The target is a type II toxin-antitoxin system MqsA family antitoxin from Spirochaetales, or possibly one domain of it.

Target sequence: MCSYCRGKELKESTTTYVAVLDEYTIIIKNVPCLECAQCGEKYYTDEVMQNIERIVTKAKELNSEFFVAEYKAA

Starting nanobody, numbered sequentially along the chain: QVQLQESGGGLVQAGGSLRLSCAASGSTSNIDSMGWYRQAPGKQRELLASILSYGTTLYADSVKDRFTISRDNAKNTVYLQINSLKPEDTAVYYCNSEVYDDYGDLEDYWGQGTQVTVSS

Here is the predicted structure of the unmutated complex.
Amino acid sequence: MCSYCRGKELKESTTTYVAVLDEYTIIIKNVPCLECAQCGEKYYTDEVMQNIERIVTKAKELNSEFFVAEYKAA
Amino acid sequence: QVQLQESGGGLVQAGGSLRLSCAASGSTSNIDSMGWYRQAPGKQRELLASILSYGTTLYADSVKDRFTISRDNAKNTVYLQINSLKPEDTAVYYCNSEVYDDYGDLEDYWGQGTQVTVSS
Repeated sequence: MCSYCRGKELKESTTTYVAVLDEYTIIIKNVPCLECAQCGEKYYTDEVMQNIERIVTKAKELNSEFFVAEYKAA
Repeated sequence: QVQLQESGGGLVQAGGSLRLSCAASGSTSNIDSMGWYRQAPGKQRELLASILSYGTTLYADSVKDRFTISRDNAKNTVYLQINSLKPEDTAVYYCNSEVYDDYGDLEDYWGQGTQVTVSS
């Protein structure tokens, strides 16, 4: 159930996730999400959020101010 | 607990290509990432490319258009295709793996390195 509009249907979708941290901008394309069919609000599973966090951490190790990556699921 | 074996280095002319391989063995189920670093004489080791357990690839800007990391899960092997090589790419190339331990912390494992020498 959508916590924003209380719509009952969540659809599988993808979206672009953007993290802006101090000196870093990280864009992750094609991130899996659940989208409320009624209001369009987007939700991420815990697994997807953990994977996003690992991508961000690794991108910082490359010590570049701007990264674009594709999210991929095995 | 993870052993890494690199191969594929050697002497190559400028403009040439090599494919480096890194085979992982041991307790490989907890690998979070595998990647390639290099170290030239008198310089610090630098990260070039990484592939995460769920398939995301990341590259240093300096090599983004010339190097490609890939993985063969059936062989527990990652590859680094290095194209359009320049004398500045001469270095020892190291494979790295980040592996979760029993406490959820990441630990690094390293191969012995493989020499890449690019002649002009």

All structures and outcomes described here are computed predictions, and none has been measured.

The first variant changes two binder residues in CDR2, Tyr54 to Lys and Leu58 to Tyr. Tyr54 lies against target Asn51 and Ile55 and hydrogen-bonds to the Asn51 backbone, while Leu58 rests on target Lys58. Predicted binding is greatly reduced, and no reliable pose emerges. Lysine may be unwelcome near target Arg54, but the two mutations cannot be judged separately.

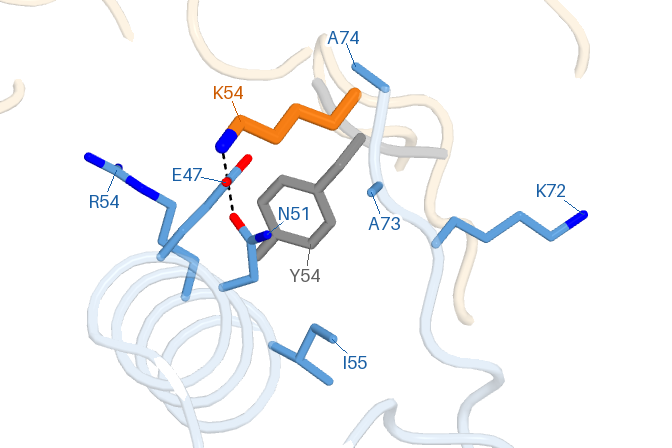
Binder Tyr54 to Lys near target Asn51, Arg54 and Ile55, with the old side chain gray, the new one orange and target residues blue. Dashes in these pictures mark polar contacts in a single prediction; the text counts only contacts that most of the models share.

The next variant combines Tyr54 to Asn with Thr56 to Arg, replacing two CDR2 side chains that touch target Ile55. Predicted binding is sharply reduced, and the binder's placement is uncertain. Asparagine offers less surface than a ring and arginine adds a charge, so either could suit the nonpolar isoleucine poorly.

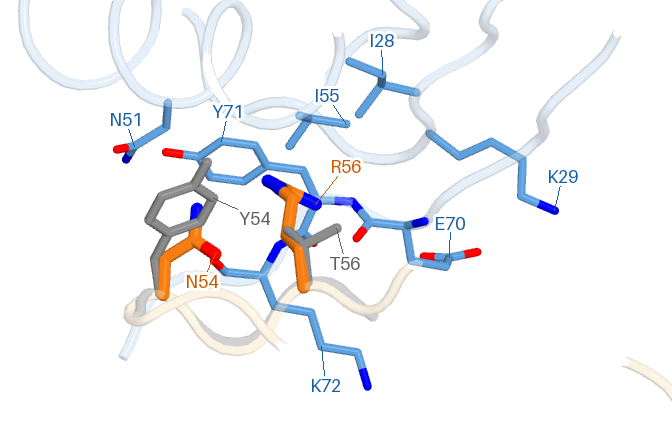
Binder Tyr54 to Asn and Thr56 to Arg, overlaid on the parent's pose near target Asn51, Ile55 and Tyr71.

Binder Tyr59, in CDR2, only grazes target Leu62 and Phe67. With Tyr59 to Glu, predicted binding is essentially unchanged. The glutamate is just as peripheral, which probably explains the tolerance. Binder Leu58 picks up contacts with target Ala59 and Leu62, but the starting design remains the parent sequence.

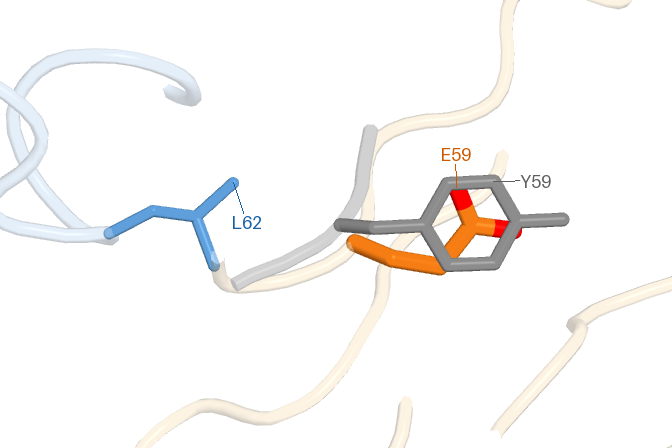
Binder Tyr59 to Glu beside target Leu62.

Tyr54 to Asn is now paired with Thr56 to Val, again altering the binder residues that lie on target Ile55. Predicted binding is reduced, with no dependable pose. Valine keeps the shape of threonine, so suspicion falls on the lost ring, although the missing threonine hydroxyl could also matter.

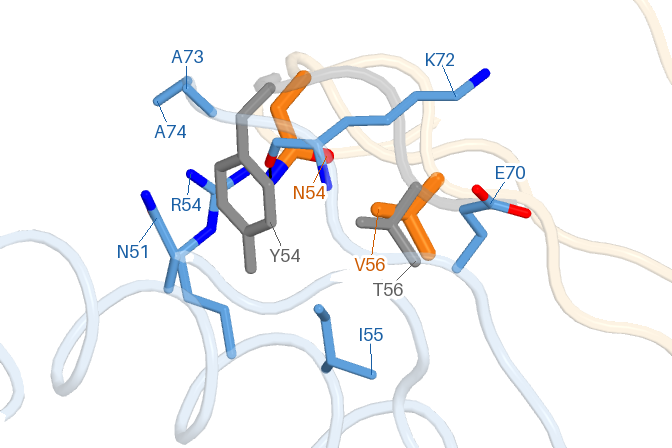
Binder Tyr54 to Asn and Thr56 to Val near target Asn51, Ile55 and Lys72.

Another variant at these two contacts with target Ile55 carries Tyr54 to Ile and Thr56 to Phe. Predicted binding is about unchanged. Ile54 still touches target Asn51 and Ile55 and forms a backbone hydrogen bond with Ala74, while Phe56 extends from Ile55 to target Phe67 and Ala69. The wider nonpolar contact may offset the loss of the tyrosine.

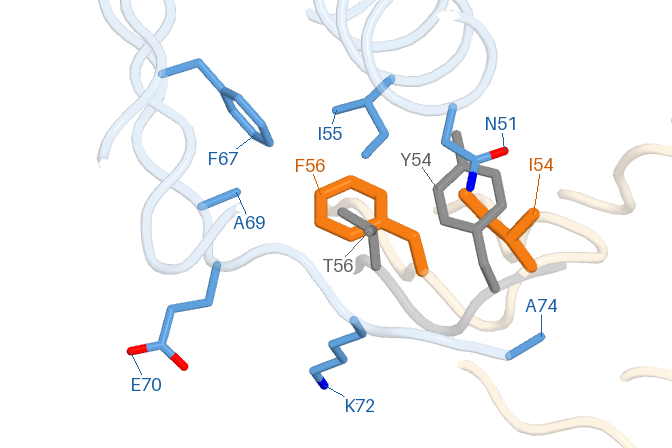
Binder Tyr54 to Ile and Thr56 to Phe among target Asn51, Ile55, Phe67 and Ala69.

Binder Leu52, also in CDR2, sits against Arg54 and Ile55 of the target helix. Leu52 to Pro leaves predicted binding greatly reduced and the pose unresolved. Proline has less reach and no backbone NH, so it may both give up contact and distort the loop.

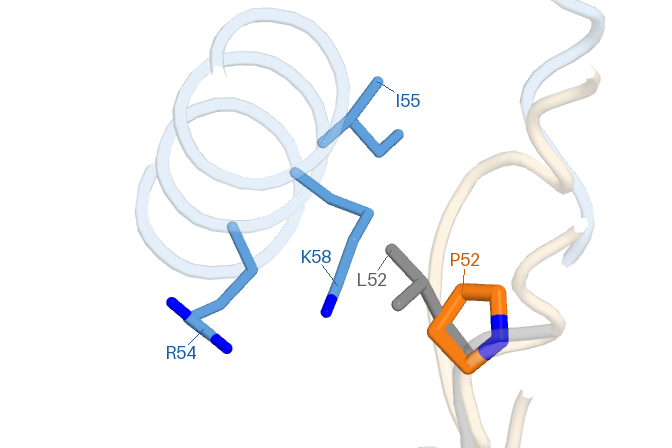
Binder Leu52 to Pro, overlaid on the parent's pose beside target Arg54, Ile55 and Lys58.

Leu52 to Thr puts a small polar residue at the same contact with target Arg54 and Ile55. Predicted binding is reduced. No trustworthy pose is available, but threonine is plausibly too short to cover the surface that leucine does.

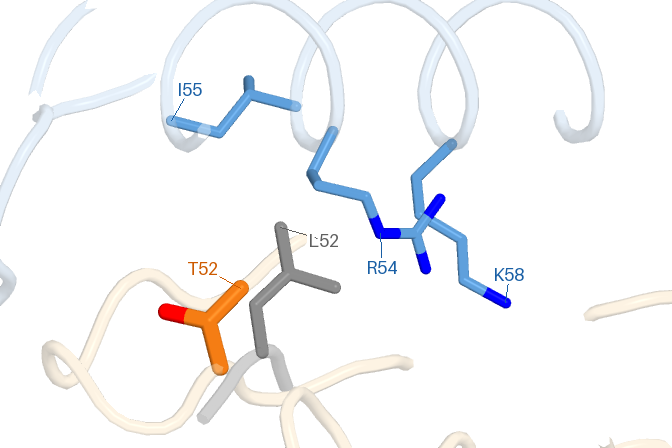
Binder Leu52 to Thr facing target Arg54, Ile55 and Lys58.

Thr56 to His changes only the binder's small neighbor of target Ile55. Here predicted binding is reduced, and the complex has no settled arrangement. Bulk alone is an unlikely cause, since phenylalanine was tolerated alongside Ile54. A polar ring may fit this largely nonpolar spot less well.

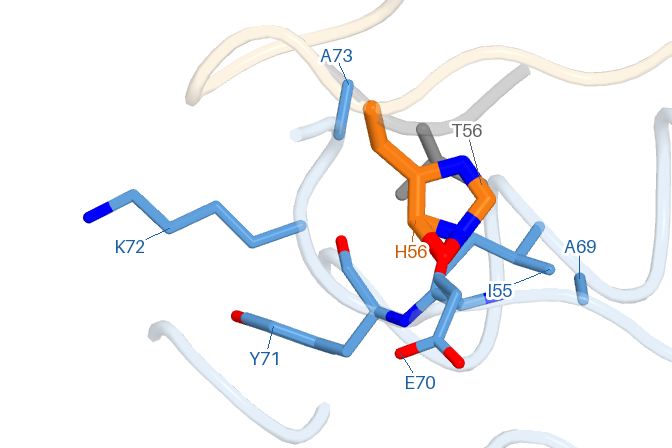
Binder Thr56 to His near target Ile55, Ala69 and Tyr71.

Tyr54 to Phe removes just the hydroxyl from the binder ring that lies on target Asn51 and Ile55. Predicted binding is improved, and this variant becomes the parent sequence. The hydrogen bond to the Asn51 backbone disappears, but the ring now also meets target Arg54, and binder Leu58 reaches target Ala59 and Leu62. Without its hydroxyl, the ring may settle more closely against the helix.

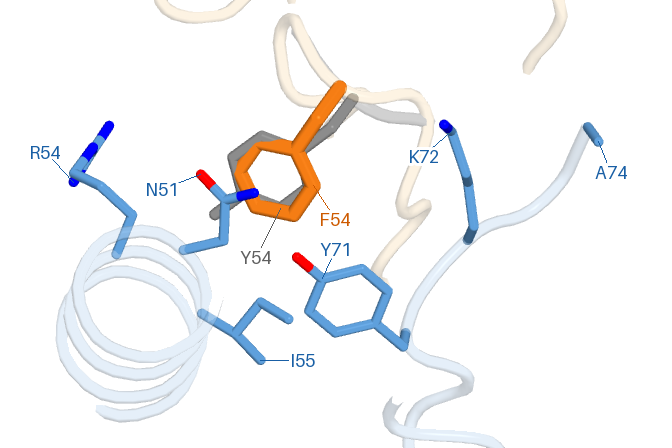
Binder Tyr54 to Phe against target Asn51, Arg54 and Ile55.

Thr57 to Ser and Tyr59 to Phe come next, both in CDR2. Thr57 touches target Ala73, and Tyr59 brushes target Leu62 and Phe67. Predicted binding is effectively unchanged. Ser57 makes no lasting contact, Phe59 stays marginal, and binder Phe54 gains a contact with target Tyr71. Neither mutated side chain appears to carry much of the interface.

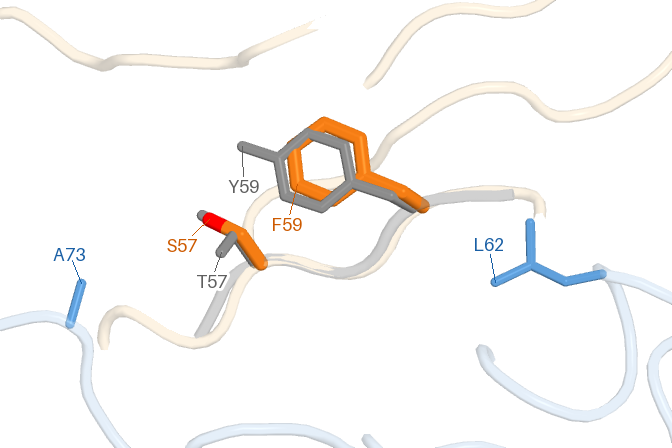
Binder Thr57 to Ser and Tyr59 to Phe near target Ala73 and Leu62.

Phe54 to Tyr is combined with Gly55 to Ser. In the parent sequence, Phe54 covers target Asn51, Arg54 and Ile55, and the adjacent Gly55 skims target Ala73. Predicted binding is strongly reduced. Tyr54 regains its hydrogen bond but loses Arg54, and Ser55 only grazes target Lys72. Binder Thr56 loses a hydrogen bond to the target Tyr71 backbone, and Leu58 leaves target Ala59 and Leu62. Beyond the cost of tyrosine, serine may hinder a turn that glycine adopts easily.

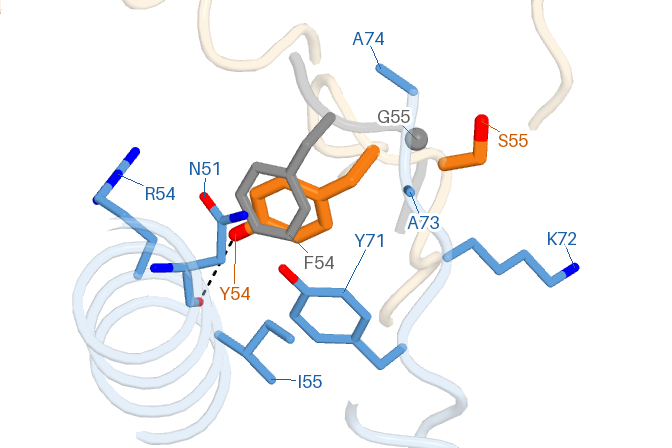
Binder Phe54 to Tyr and Gly55 to Ser near target Asn51, Arg54, Ile55 and Lys72.

A further variant joins Phe54 to Tyr, on the target helix, with Tyr59 to Ser, at the fringe near target Leu62 and Phe67. Predicted binding is reduced. Tyr54 again trades contact with target Arg54 for the Asn51 hydrogen bond, while Ser59 remains peripheral. Given the earlier comparison of these rings, the restored hydroxyl is the likelier cause.

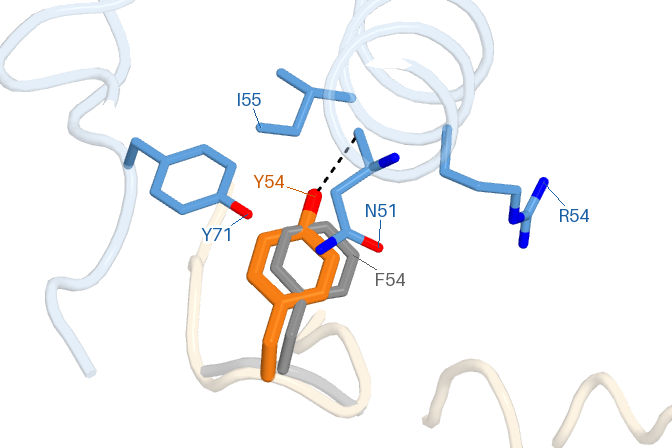
Binder Phe54 to Tyr beside target Asn51, Arg54 and Ile55.

Phe54 to Glu replaces the ring on target Asn51, Arg54 and Ile55, and Tyr100 to Trp enlarges a CDR3 residue that scarcely reaches Arg54. Predicted binding is greatly reduced, with no credible pose. Any attraction between glutamate and arginine may fail to repay the lost packing, though tryptophan could share the blame.

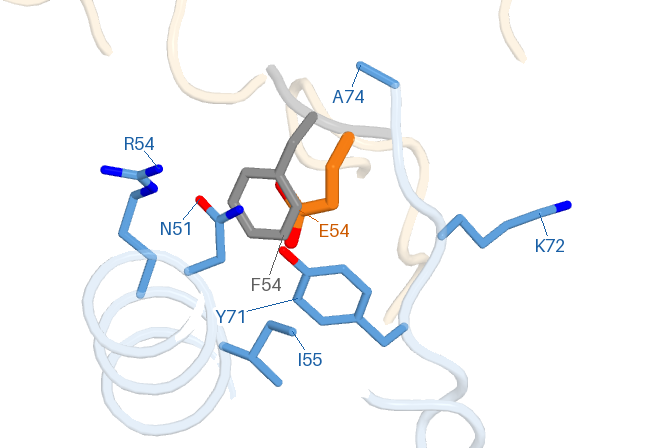
Binder Phe54 to Glu near target Asn51, Arg54 and Ile55.

Phe54 to His places a smaller, polar ring at that same helix contact. Predicted binding is roughly unchanged, and the parent sequence keeps Phe54. His54 hydrogen-bonds to target Asn51, touches Ile55 and Tyr71, and makes a backbone hydrogen bond with Ala74. Binder Thr56 and Thr57 gain hydrogen bonds to target Lys72, while Thr56 gives up the one to Tyr71. The site seems to accept some polarity in a compact ring.

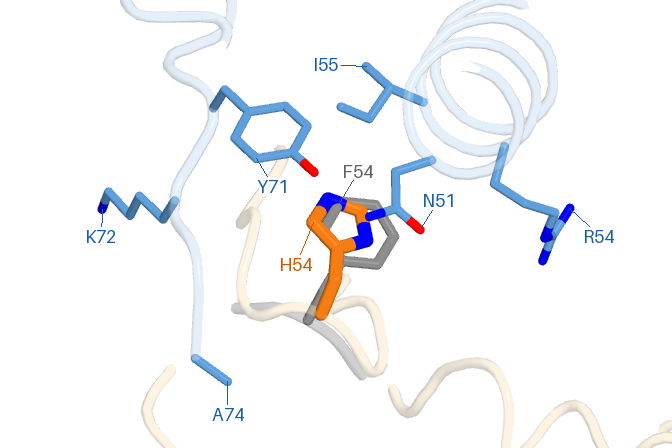
Binder Phe54 to His among target Asn51, Ile55, Tyr71 and Ala74.

Leu52 to Tyr enlarges the binder side chain resting on target Arg54 and Ile55. Predicted binding is reduced. Tyr52 adds contact with target Lys58 and a hydrogen bond to the Arg54 backbone, but binder Phe54 loses Arg54 and binder Leu58 loses Ala59 and Leu62. Accommodating the tyrosine may pull its neighbors away from the helix.

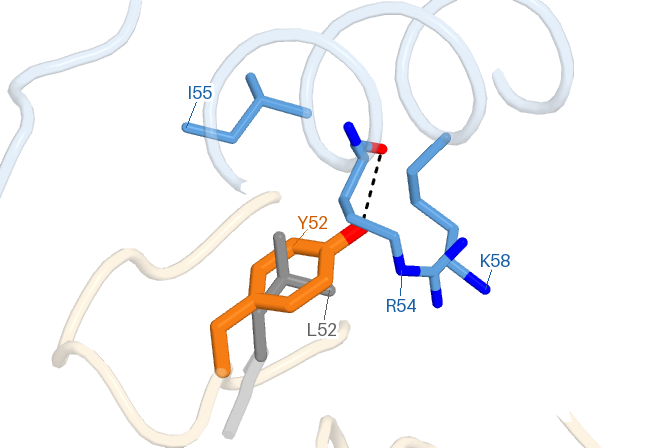
Binder Leu52 to Tyr against target Arg54, Ile55 and Lys58.

Binder Tyr100 has only a glancing contact with target Arg54. After Tyr100 to Glu, predicted binding is practically unchanged. The glutamate forms no persistent contact, perhaps because binder Asp32 and Glu98 already pair with that arginine.

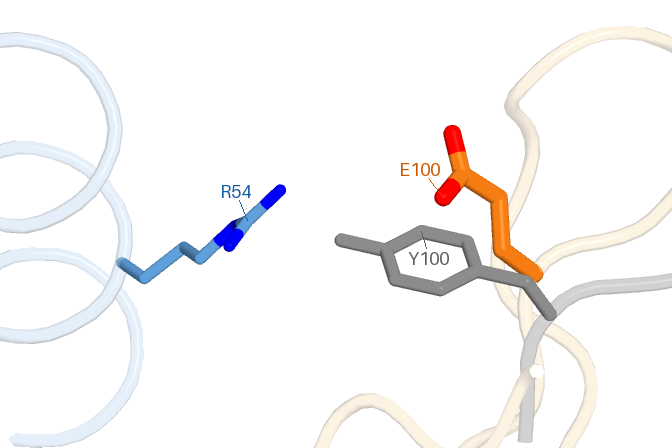
Binder Tyr100 to Glu near target Arg54.

Leu52 to Phe, at the contact with target Arg54 and Ile55, is combined with Tyr59 to Glu, on the rim near target Leu62 and Phe67. Predicted binding is improved, and both mutations enter the parent sequence. Phe52 spans target Arg54, Ile55 and Lys58, while Glu59 stays marginal. Binder Asp61 exchanges its hydrogen bond to target Ser64 for contact with Phe67, and binder Leu58 loses target Leu62. Phe52 probably contributes more, offering a broad ring without tyrosine's hydroxyl, since Glu59 alone was neutral in an earlier parent. No variant isolates Phe52, however.

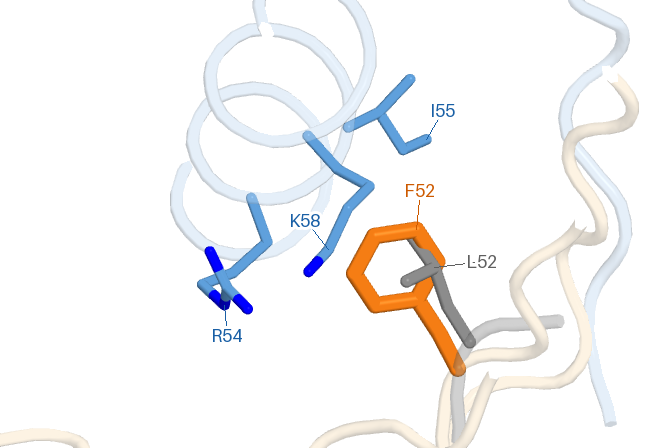
Binder Leu52 to Phe against target Arg54, Ile55 and Lys58.

Binder Leu58 now lies on target Lys58, Ala59 and Phe67. With Leu58 to Glu, predicted binding is reduced. Glu58 touches the same residues but forms no salt bridge with the lysine, and binder Phe54 and Asp61 lose target Arg54 and Phe67, respectively. An unpaired charge on this mostly nonpolar patch is a likely liability.

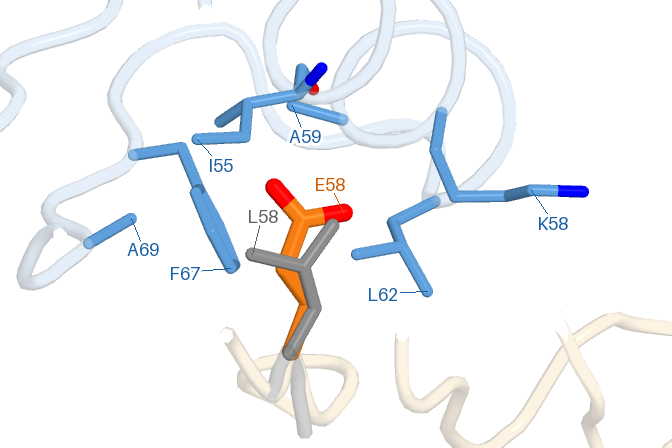
Binder Leu58 to Glu among target Lys58, Ala59 and Phe67.

The best design overall carries Leu52 to Phe, Tyr54 to Phe and Tyr59 to Glu. Its predicted binding is greatly improved over the start, with moderate confidence in the modelled interface.

Final sequence: QVQLQESGGGLVQAGGSLRLSCAASGSTSNIDSMGWYRQAPGKQRELLASIFSFGTTLEADSVKDRFTISRDNAKNTVYLQINSLKPEDTAVYYCNSEVYDDYGDLEDYWGQGTQVTVSS

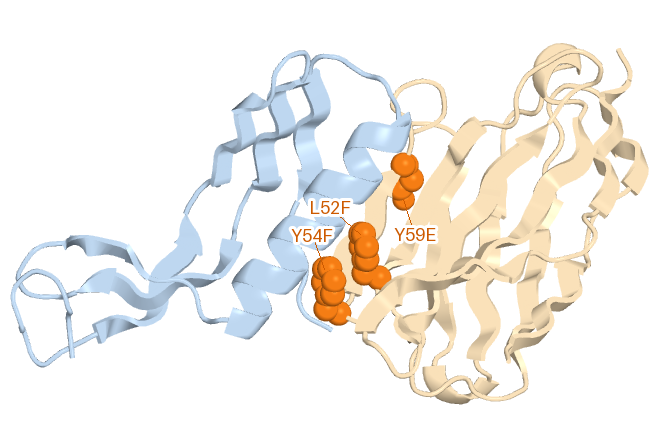
The final complex, with the target pale blue, the binder pale orange and side chains that differ from the start as orange spheres.

The predictions favor a binder that covers the target helix from Asn51 to Lys58 with largely nonpolar CDR2 side chains. Binder position 54 does best with phenylalanine or histidine, position 52 with phenylalanine (seen only together with Glu59), and position 58 with leucine over glutamate. The favored design keeps Gly55 and Thr56, whose backbone pairs with target Lys72. Binder Asp32 forms a salt bridge with target Arg54, and Glu98 with both Arg54 and Lys58, although neither binder residue was varied. Positions 57, 59 and 100 appear more permissive.

The predictions disfavor proline or threonine at binder position 52, histidine at 56, and the variants that put a charge or asparagine at 54. They also disfavor tyrosine at 52 and 54, where an added hydrogen bond comes with lost packing along the helix.